Interviewer: The target is a stress responsive protein from Bacillota: MIKHIVMWNIKEELDLNRTRQTLKEKLEALMNTVESLKEISVGFNYNTSEAKRDIVLITSFSDKAGLDAYIIHPAHIEVGEYVRQVTQDRVVVDYEY

The starting binder is an antibody Fv: VH: QVQLVQSGAEVKKPGASVKVSCKAFGYTFTNAFIHWVRQAPGQGLEWVGWIIPFYGYTNYAQKFQGRVTMTRDTSISTAYMELSRLRSDDTAVYYCARASDEDYALDIWGQGTMVTVSS VL: DIQMTQSPSSVSASVGDRVTIACRASESIDDLLNWYQQRPGKAPQLLIYAADNLESGVPSRFSGSGSGTDFTLTINSLQPEDFATYYCQQSHSTPFTFGGGTKLEIK

A model of the two together, with the target as the first chain:
């Protein structure tokens, strides 16, 4: 099993809450189209530390092949275009469990 | 070893088409993108487009839309780029390159294929 | 399309020098900026991805920095094999445009 966890900040000029809600809707909808995606969850950070990120994506896959198929999936690429327009400071962790 | 091996040089007349091949070795061909980039003699690099071999999905730079077709044959780990209605300013070295994640960094490049379009 | 402006277009330097090459995007690309080295007669090779990540096997004298619109490639203690043309490329939005290149000549 693999977890793919991604965190971002929302660009400073954008409305934080509205933008995170749109991201959640677009990202979670990937569950309907990406066959290899086993779990998806988007969370909003309630803390305001300097180390913070505003939003988290948590996904799970059976194996690395499933993660690879997700990364290159056309639906994920399309959502990624929106993500790149509205976010910054991306960090990622992939781990086996 | 991971590598991309391209077909040999081509000489074409204006109005013809050319199809360049790019065969992948040493990695799972369907796990990554294949991008195509060209370079006219003495000039810089120009992005042509990409294909996702697993899905067959493509994205082309607008200046090539309608003239370029990118395909693949996953059974032989080979990507193709076909450019039609050739003109003299299509003379360039055409590269294929691999990108394996969301930052689209081109980490493995083919050796290039010289395409010369002359009357 | 996002335009990438590279400067200088060429530079001459001596072995051991520090060289800095600039790349500017016409709009914010966050950190989605890659650097390539192209030696004469060869295919390009990836040096740096996502602005500041060194590709495996690339010497530590190469480094990248920047985010948003302004990026730099720095080569510390220039070596004879660093004679090449250097290109930046944004990978934020298609078409994934390249800068015009910087030709580095070793004195």
């Amino acid at each position: 099993m693999i977890k793919h966890i991604v965190m971002w900040n929302i660009k400073e000029e954008l409305d934080l809450n509205r933008t995170r809600q749109t991201l959640k809707e677009k990202l979670e909808a990937l569950m309907n189209t990406v066959e290899s995606l086993k779990e998806i969850s988007v969370g909003f950070n309630y803390n305001t530390s300097e180390a913070k990120r505003d939003i988290v994506l948590i996904t799970s896959f059976s194996d690395k092949a499933g993660l690879d198929a997700y990364i290159i999936h056309p639906a994920h690429i399309e959502v990624g275009e929106y993500v790149r327009q509205v976010t910054q400071d991306r960090v990622v962790v992939d781990y086996e469990y | 070893q991971v590598q991309l091996v391209q077909s040999g040089a081509e000489v074409k007349k204006p109005g013809a088409s050319v199809k360049v091949s790019c065969k992948a070795f040493g990695y799972t061909f369907t796990n990554a993108f294949i991008h195509w980039v060209r370079q006219a003699p003495g000039q810089g690099l120009e992005w042509v487009g990409w294909i996702i071999p697993f899905y067959g999905y493509t994205n082309y730079a607008q200046k090539f839309q309608g003239r370029v077709t990118m395909t693949r044959d996953t059974s032989i780990s080979t990507a193709y780029m076909e450019l039609s209605r050739l003109r003299s300013d299509d003379t360039a070295v055409y590269y294929c390159a691999r990108a394996s994640d969301e930052d689209y960094a081109l980490d493995i490049w083919g050796q290039g294929t010289m395409v010369t379009v002359s009357s | 399309d996002i335009q990438m402006t590279q400067s200088p277009s060429s530079v001459s330097a001596s072995v051991g020098d520090r060289v800095t090459i600039a790349c500017r995007a016409s709009e914010s690309i966050d950190d989605l900026l890659n650097w390539y080295q192209q030696r004469p007669g060869k295919a390009p090779q990836l040096l740096i991805y996502a602005a500041d990540n060194l590709e495996s096997g690339v010497p530590s004298r190469f480094s990248g920095s920047g985010s948003g619109t302004d990026f730099t490639l720095t080569i510390n203690s220039l070596q004879p094999e660093d004679f090449a043309t250097y290109y930046c490329q944004q990978s934020h939005s298609t078409p994934f445009t390249f800068g015009g290149g910087t030709k580095l000549e070793i004195k």

Where do they meet?

Designer: All structures and binding effects here are computed predictions, not measurements. Numbering is sequential along each chain; binder residues are marked heavy or light, and unmarked ones are the target's. Heavy CDR1 and CDR2 cover a hydrophobic, largely helical patch at I72, P74 and I77. Heavy CDR3 reaches I71, H76 and R90, while the light chain meets R84 and Q88. Each step builds on the best design so far, the template.

Interviewer: Heavy E102 touches I71, hydrogen bonds to H76 and forms a salt bridge with R90; light L32 rests against R84. How does heavy E102Y/light L32G change affinity?

Designer: It probably lowers it, so the template stays. No reliable binding arrangement emerges. Losing either the charge pair or the leucine's packing could be responsible.

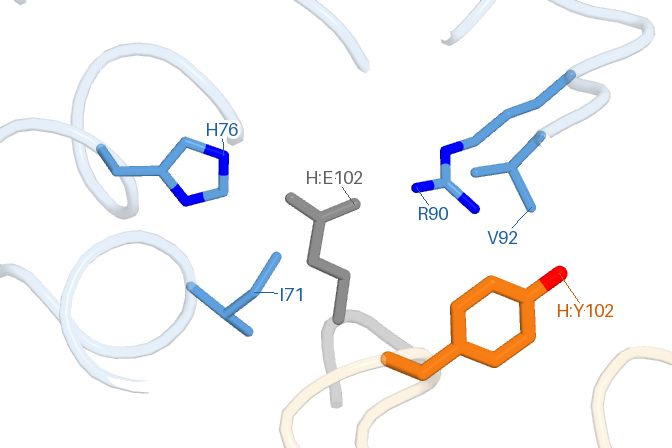
Heavy E102Y, overlaid on the template's pose, with the old side chain gray, the new one orange, and target I71, H76, R90 and V92 blue. Only one of the repeated predictions is pictured each time, with dashes for its possible hydrogen bonds; some don't hold up in repeat predictions, and the text doesn't count them.

Interviewer: Heavy D101, in CDR3, only grazes I71. Does heavy D101G favour or disfavour binding?

Designer: It strongly favours predicted binding and becomes the template. The glycine still grazes I71, but neighbouring heavy E102 gains a hydrogen bond to H4. Perhaps a freer backbone, or less adjacent negative charge, lets that glutamate settle better.

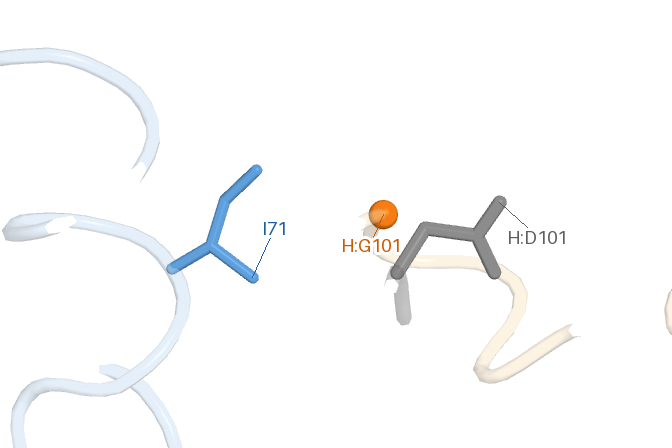
Heavy D101G beside target I71.

Interviewer: Heavy A32, in CDR1, brushes I72. Does heavy A32G improve recognition?

Designer: No, predicted recognition worsens, and alanine stays. The faint contact persists, so the contacts offer no explanation. Glycine may loosen a loop that benefits from holding its shape.

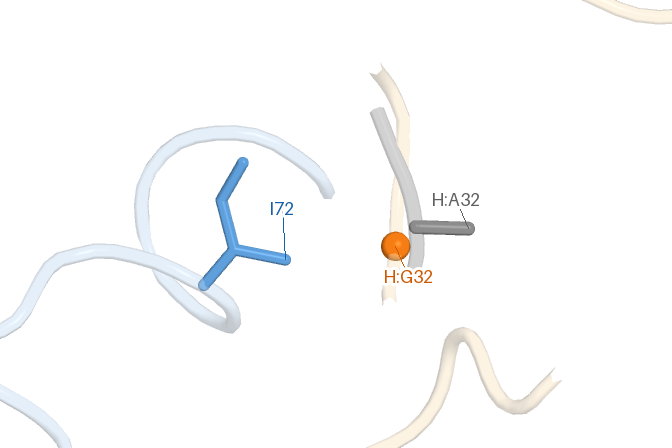
Heavy A32G beside target I72.

Interviewer: Heavy N31 in CDR1 lies against D68, and heavy Y55 in CDR2 covers I72, H73 and P74. What would you anticipate from heavy N31R/Y55L?

Designer: A large decline in predicted binding, so neither is kept. The variant cannot be placed with confidence. Leucine may cover less surface than the ring, or arginine may fit poorly; the pair leaves that unresolved.

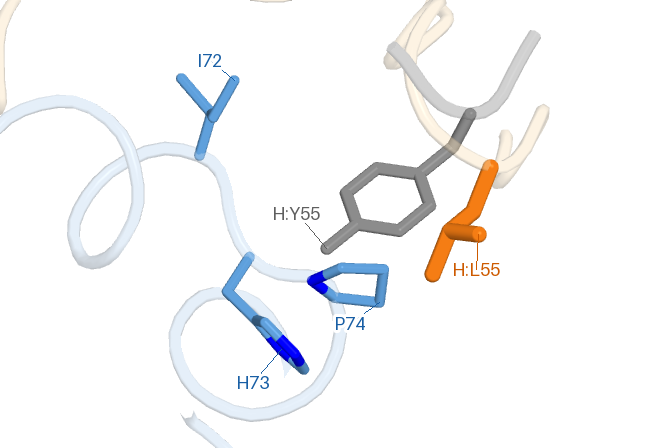
Heavy Y55L with target I72, H73 and P74.

Interviewer: Heavy N31 touches D68, while light D31 in CDR1 just reaches R90. Would heavy N31D/light D31Y help or hurt?

Designer: Hurt, by the prediction, and the template stands. The tyrosine lies against R90 and hydrogen bonds to it, but the new aspartate leaves D68 and only skims I72. Repulsion from D68 is plausible, as is a cost for removing negative charge near R90.

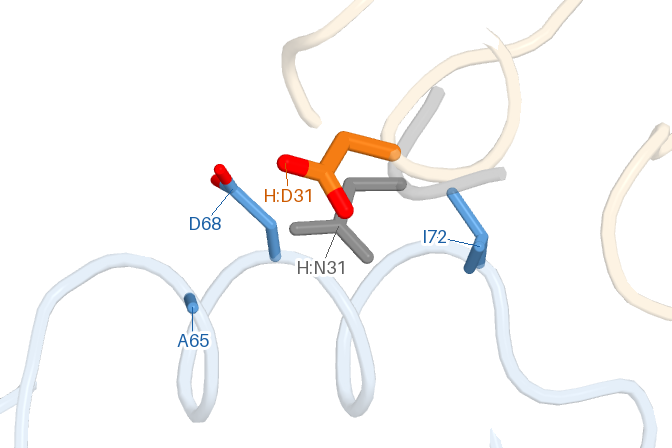
Heavy N31D with target A65, D68 and I72.

Interviewer: In CDR2, heavy I52 touches I72 and I77, while heavy Y57 has no consistent contact in this template. How does heavy I52V/Y57L change affinity?

Designer: It probably raises it, and both changes carry forward. Valine keeps only I72, and leucine settles against P74. Smaller aliphatic side chains may fit this hydrophobic patch more comfortably, though neither can be credited alone.

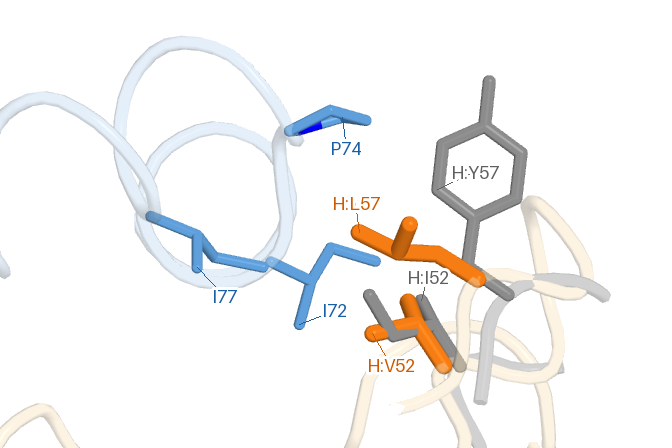
Heavy I52V/Y57L with target I72, P74 and I77.

Interviewer: Light L32, in CDR1, leans on R84. Comment on whether light L32Y favours or disfavours binding.

Designer: It favours modelled binding and joins the template. Tyrosine contacts both R84 and R90, hydrogen bonding to the latter. R90 also swaps salt bridge partners, leaving heavy E102 for heavy D103 and light D31. A flat ring suits arginine's long stem and planar tip, so spanning both arginines is a likely benefit.

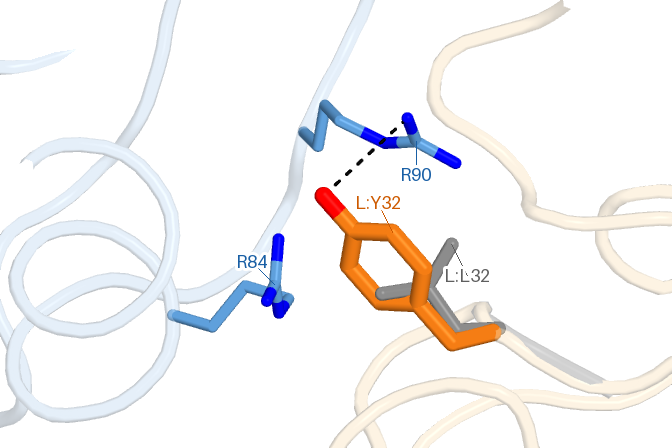
Light L32Y with target R84 and R90.

Interviewer: Heavy Y55 covers I72, H73 and P74. Light D30, in CDR1, touches Q88 and hydrogen bonds to the backbone of D89 and R90, despite D89's like charge. Does heavy Y55M/light D30Q improve recognition?

Designer: No, predicted recognition worsens sharply, and both are dropped. Methionine retains only P74. Glutamine keeps Q88 and the R90 backbone bond and adds a hydrogen bond to T87, but loses the one to D89. R90 trades heavy D103 for heavy E102. Reduced aromatic coverage and altered backbone bonding could both contribute.

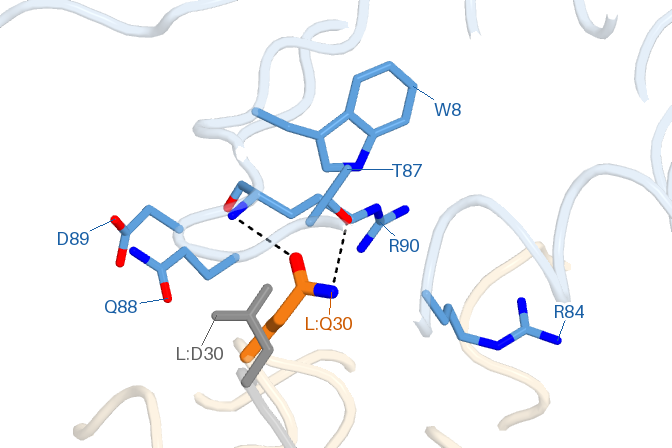
Light D30Q with nearby target residues, including T87, Q88, D89 and R90.

Interviewer: Heavy A32 has only its glancing contact with I72. What would you expect from heavy A32F?

Designer: Essentially no change in predicted binding, so alanine remains. The ring reaches D68, but a nonpolar ring probably gains little beside a carboxylate. The position seems to tolerate bulk better than having no side chain.

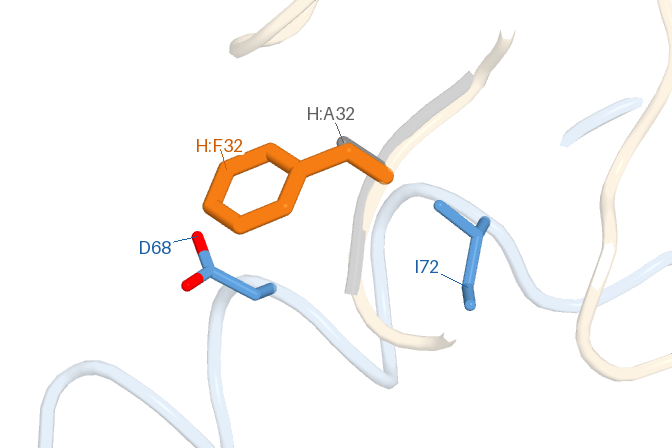
Heavy A32F with target D68 and I72.

Interviewer: Light H92, in CDR3, sits against R84, hydrogen bonding through its own backbone and also to R84's backbone. Would light H92W help or hurt?

Designer: It is expected to hurt, and histidine stays. Tryptophan keeps the packing and the bond from its own backbone, but loses the bond to R84's backbone; heavy D103 also loses R90. The smaller ring probably places its polar nitrogen more suitably.

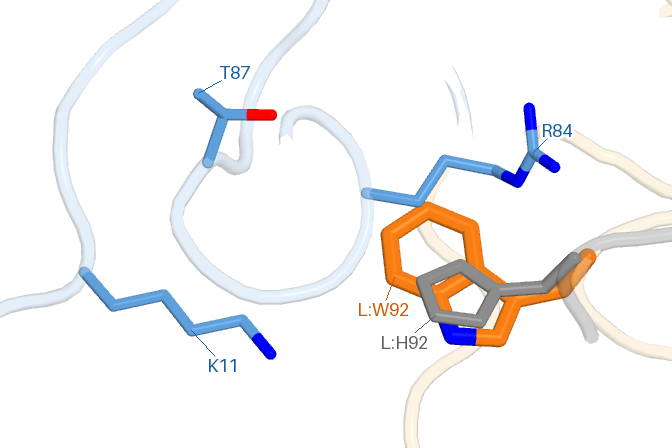
Light H92W with target K11, R84 and T87.

Interviewer: Heavy F33, in CDR1, spans I72 and I77, and light D31 forms a salt bridge with R90. How does heavy F33I/light D31Q change affinity?

Designer: It probably lowers it, leaving the template as it is. Isoleucine reaches only I72, which heavy Y55 no longer touches. Glutamine contacts R90 and bonds to its backbone, while R90 loses its links to heavy D103 and the light Y32 hydroxyl and pairs with heavy E102. Either thinner packing or the missing charge might matter.

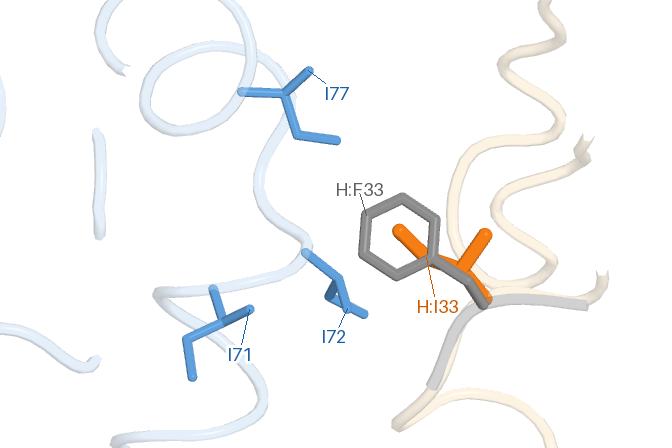
Heavy F33I with target I71, I72 and I77.

Interviewer: Heavy E102 now hydrogen bonds to H4 and H76 and lies against I71 and H76. Does heavy E102W favour or disfavour binding?

Designer: It disfavours predicted binding, so glutamate stays. Tryptophan merely rests on H76, and the heavy D103 salt bridge disappears. These histidines seem to want a hydrogen bond acceptor, which tryptophan's side chain lacks.

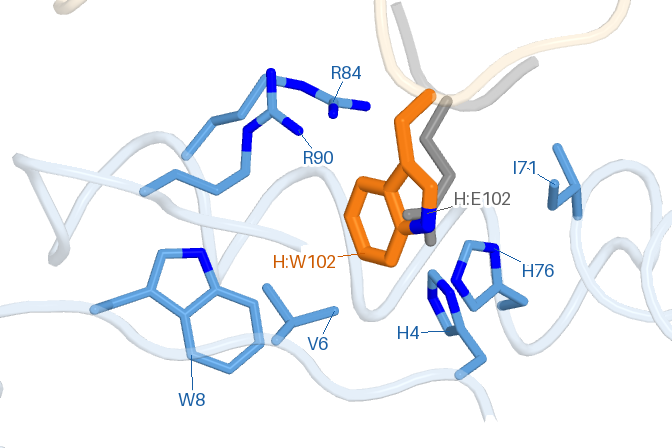
Heavy E102W with surrounding target residues, including H4, I71, H76 and R90.

Interviewer: Heavy L57 nestles against P74. Does heavy L57P confer improved recognition?

Designer: No, modelled recognition worsens, and leucine is retained. Proline hardly reaches P74. Its short ring probably covers too little, and its constrained backbone may distort CDR2.

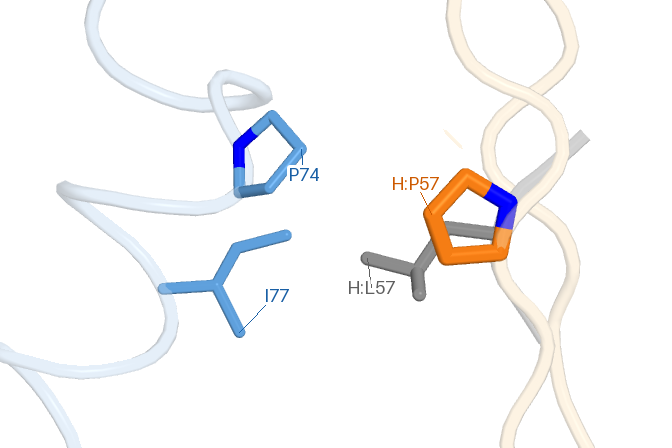
Heavy L57P with target P74 and I77.

Interviewer: Heavy W50, in CDR2, contacts I77; light D30 holds Q88 and the backbone of D89 and R90. What would you anticipate from heavy W50L/light D30L?

Designer: A steep decline in predicted binding, so neither carries forward. There is no trustworthy arrangement to inspect. Leucine offers neither tryptophan's broad face nor aspartate's hydrogen bonding, so either side of the interface could suffer.

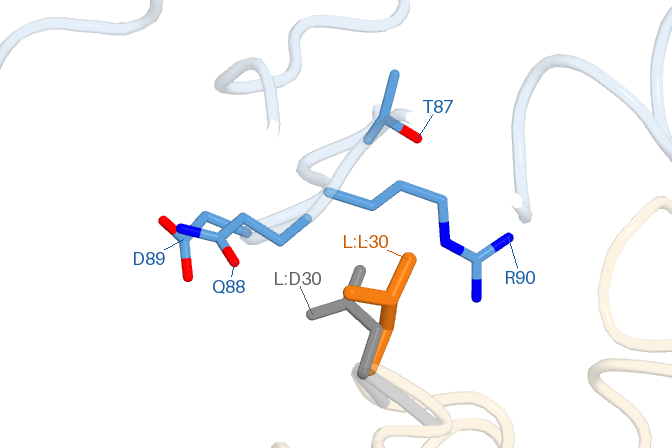
Light D30L, overlaid on the template's pose, with target T87, Q88, D89 and R90.

Interviewer: Heavy F33 bridges I72 and I77. Would heavy F33L alone help or hurt?

Designer: Hurt, according to the prediction, and phenylalanine stays. Leucine keeps I72 but loses I77, as isoleucine does. Being hydrophobic is apparently insufficient without the reach to cover both.

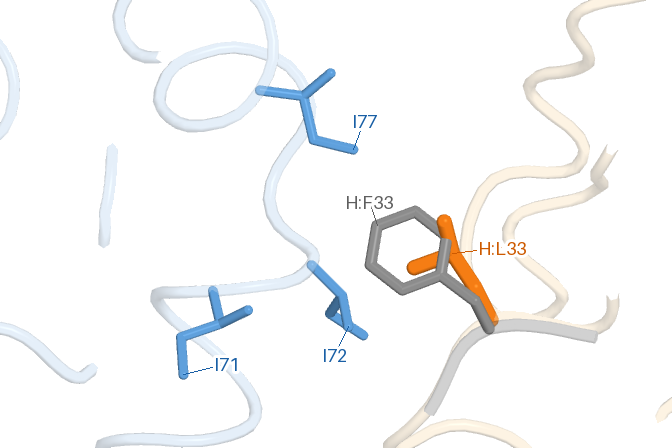
Heavy F33L with target I71, I72 and I77.

Interviewer: And how does heavy F33H, putting a different ring against those isoleucines, change affinity?

Designer: It probably lowers it greatly, so the template holds. Histidine also touches only I72. It is polar as well as smaller, and burying its nitrogens against hydrocarbon may explain why it costs more than leucine.

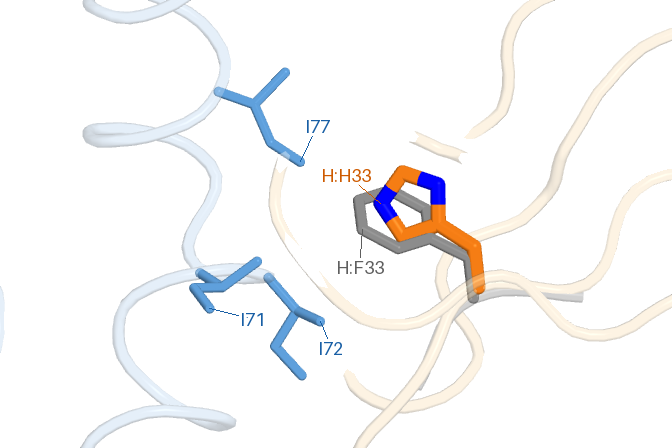
Heavy F33H with target I71, I72 and I77.

Interviewer: Light D30 touches Q88 and bonds to the backbone of D89 and R90, close to D89's negative charge. Does light D30R favour or disfavour binding?

Designer: It strongly disfavours computed binding, and aspartate stays. Arginine keeps only Q88. R90 loses its salt bridges to heavy D103 and light D31 and its hydrogen bond to light Y32. Heavy E102 regains R90 and bonds through its backbone to R84, which heavy Y104 now touches, but these gains do not compensate. Accepting backbone hydrogen bonds probably matters more than avoiding D89's charge, and a positive side chain may also unsettle R90.

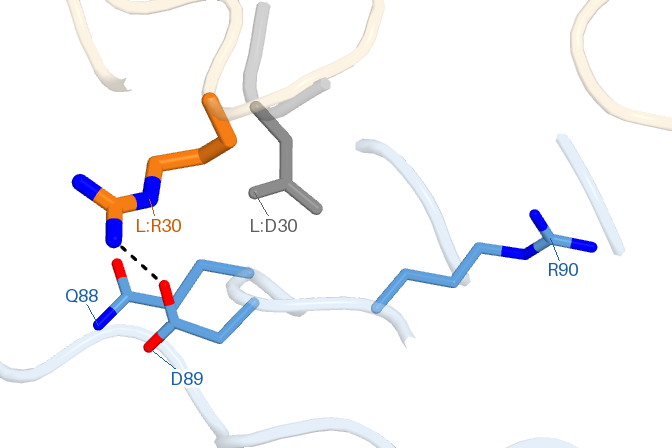
Light D30R with target Q88, D89 and R90.

Interviewer: Light Y32 lies against R84 and R90 and hydrogen bonds to R90. Does light Y32F improve recognition?

Designer: No, predicted recognition is about the same, so tyrosine remains. Phenylalanine contacts both arginines, although the hydrogen bond and the heavy D103 salt bridge vanish. That suggests the ring supplies most of the benefit, and that losing this salt bridge does not by itself explain the other declines.

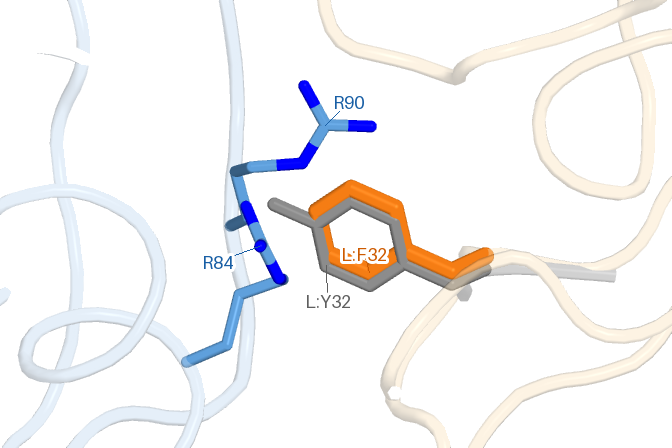
Light Y32F with target R84 and R90.

Interviewer: Which design ranks highest overall?

Designer: The one carrying heavy I52V/Y57L/D101G and light L32Y. Its interface is confidently modelled, and its predicted binding is far better than the start's: VH: QVQLVQSGAEVKKPGASVKVSCKAFGYTFTNAFIHWVRQAPGQGLEWVGWIVPFYGLTNYAQKFQGRVTMTRDTSISTAYMELSRLRSDDTAVYYCARASGEDYALDIWGQGTMVTVSS VL: DIQMTQSPSSVSASVGDRVTIACRASESIDDYLNWYQQRPGKAPQLLIYAADNLESGVPSRFSGSGSGTDFTLTINSLQPEDFATYYCQQSHSTPFTFGGGTKLEIK

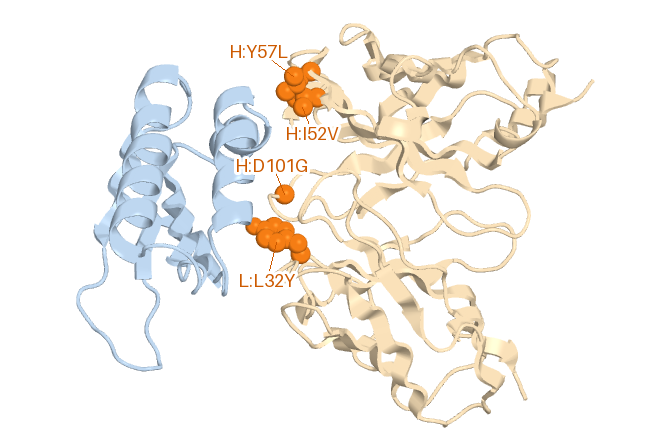
The final complex, with the target pale blue, the binder pale orange and side chains that differ from the start as orange spheres.

Interviewer: What does this target want from a binder?

Designer: The predictions favour broad hydrophobic cover over I72, P74 and I77. Heavy F33 is the clearest case, needing a nonpolar ring that reaches both isoleucines. Valine at heavy 52 and leucine at heavy 57 work well together. Heavy W50 and heavy Y55 look worth keeping, though that evidence comes from paired changes.

On the polar side, they favour hydrogen bond acceptors: heavy E102 for H4 and H76, with glycine beside it at heavy 101, and light D30 for the backbone of D89 and R90. The arginines suit an aromatic ring at light 32, histidine at light 92 and possibly a negative charge at light 31.

They argue against smaller or polar residues at heavy 33, glycine at heavy 32, proline at heavy 57, tryptophan at heavy 102 or light 92, and arginine at light 30, however inviting the nearby D89 makes that charge reversal look.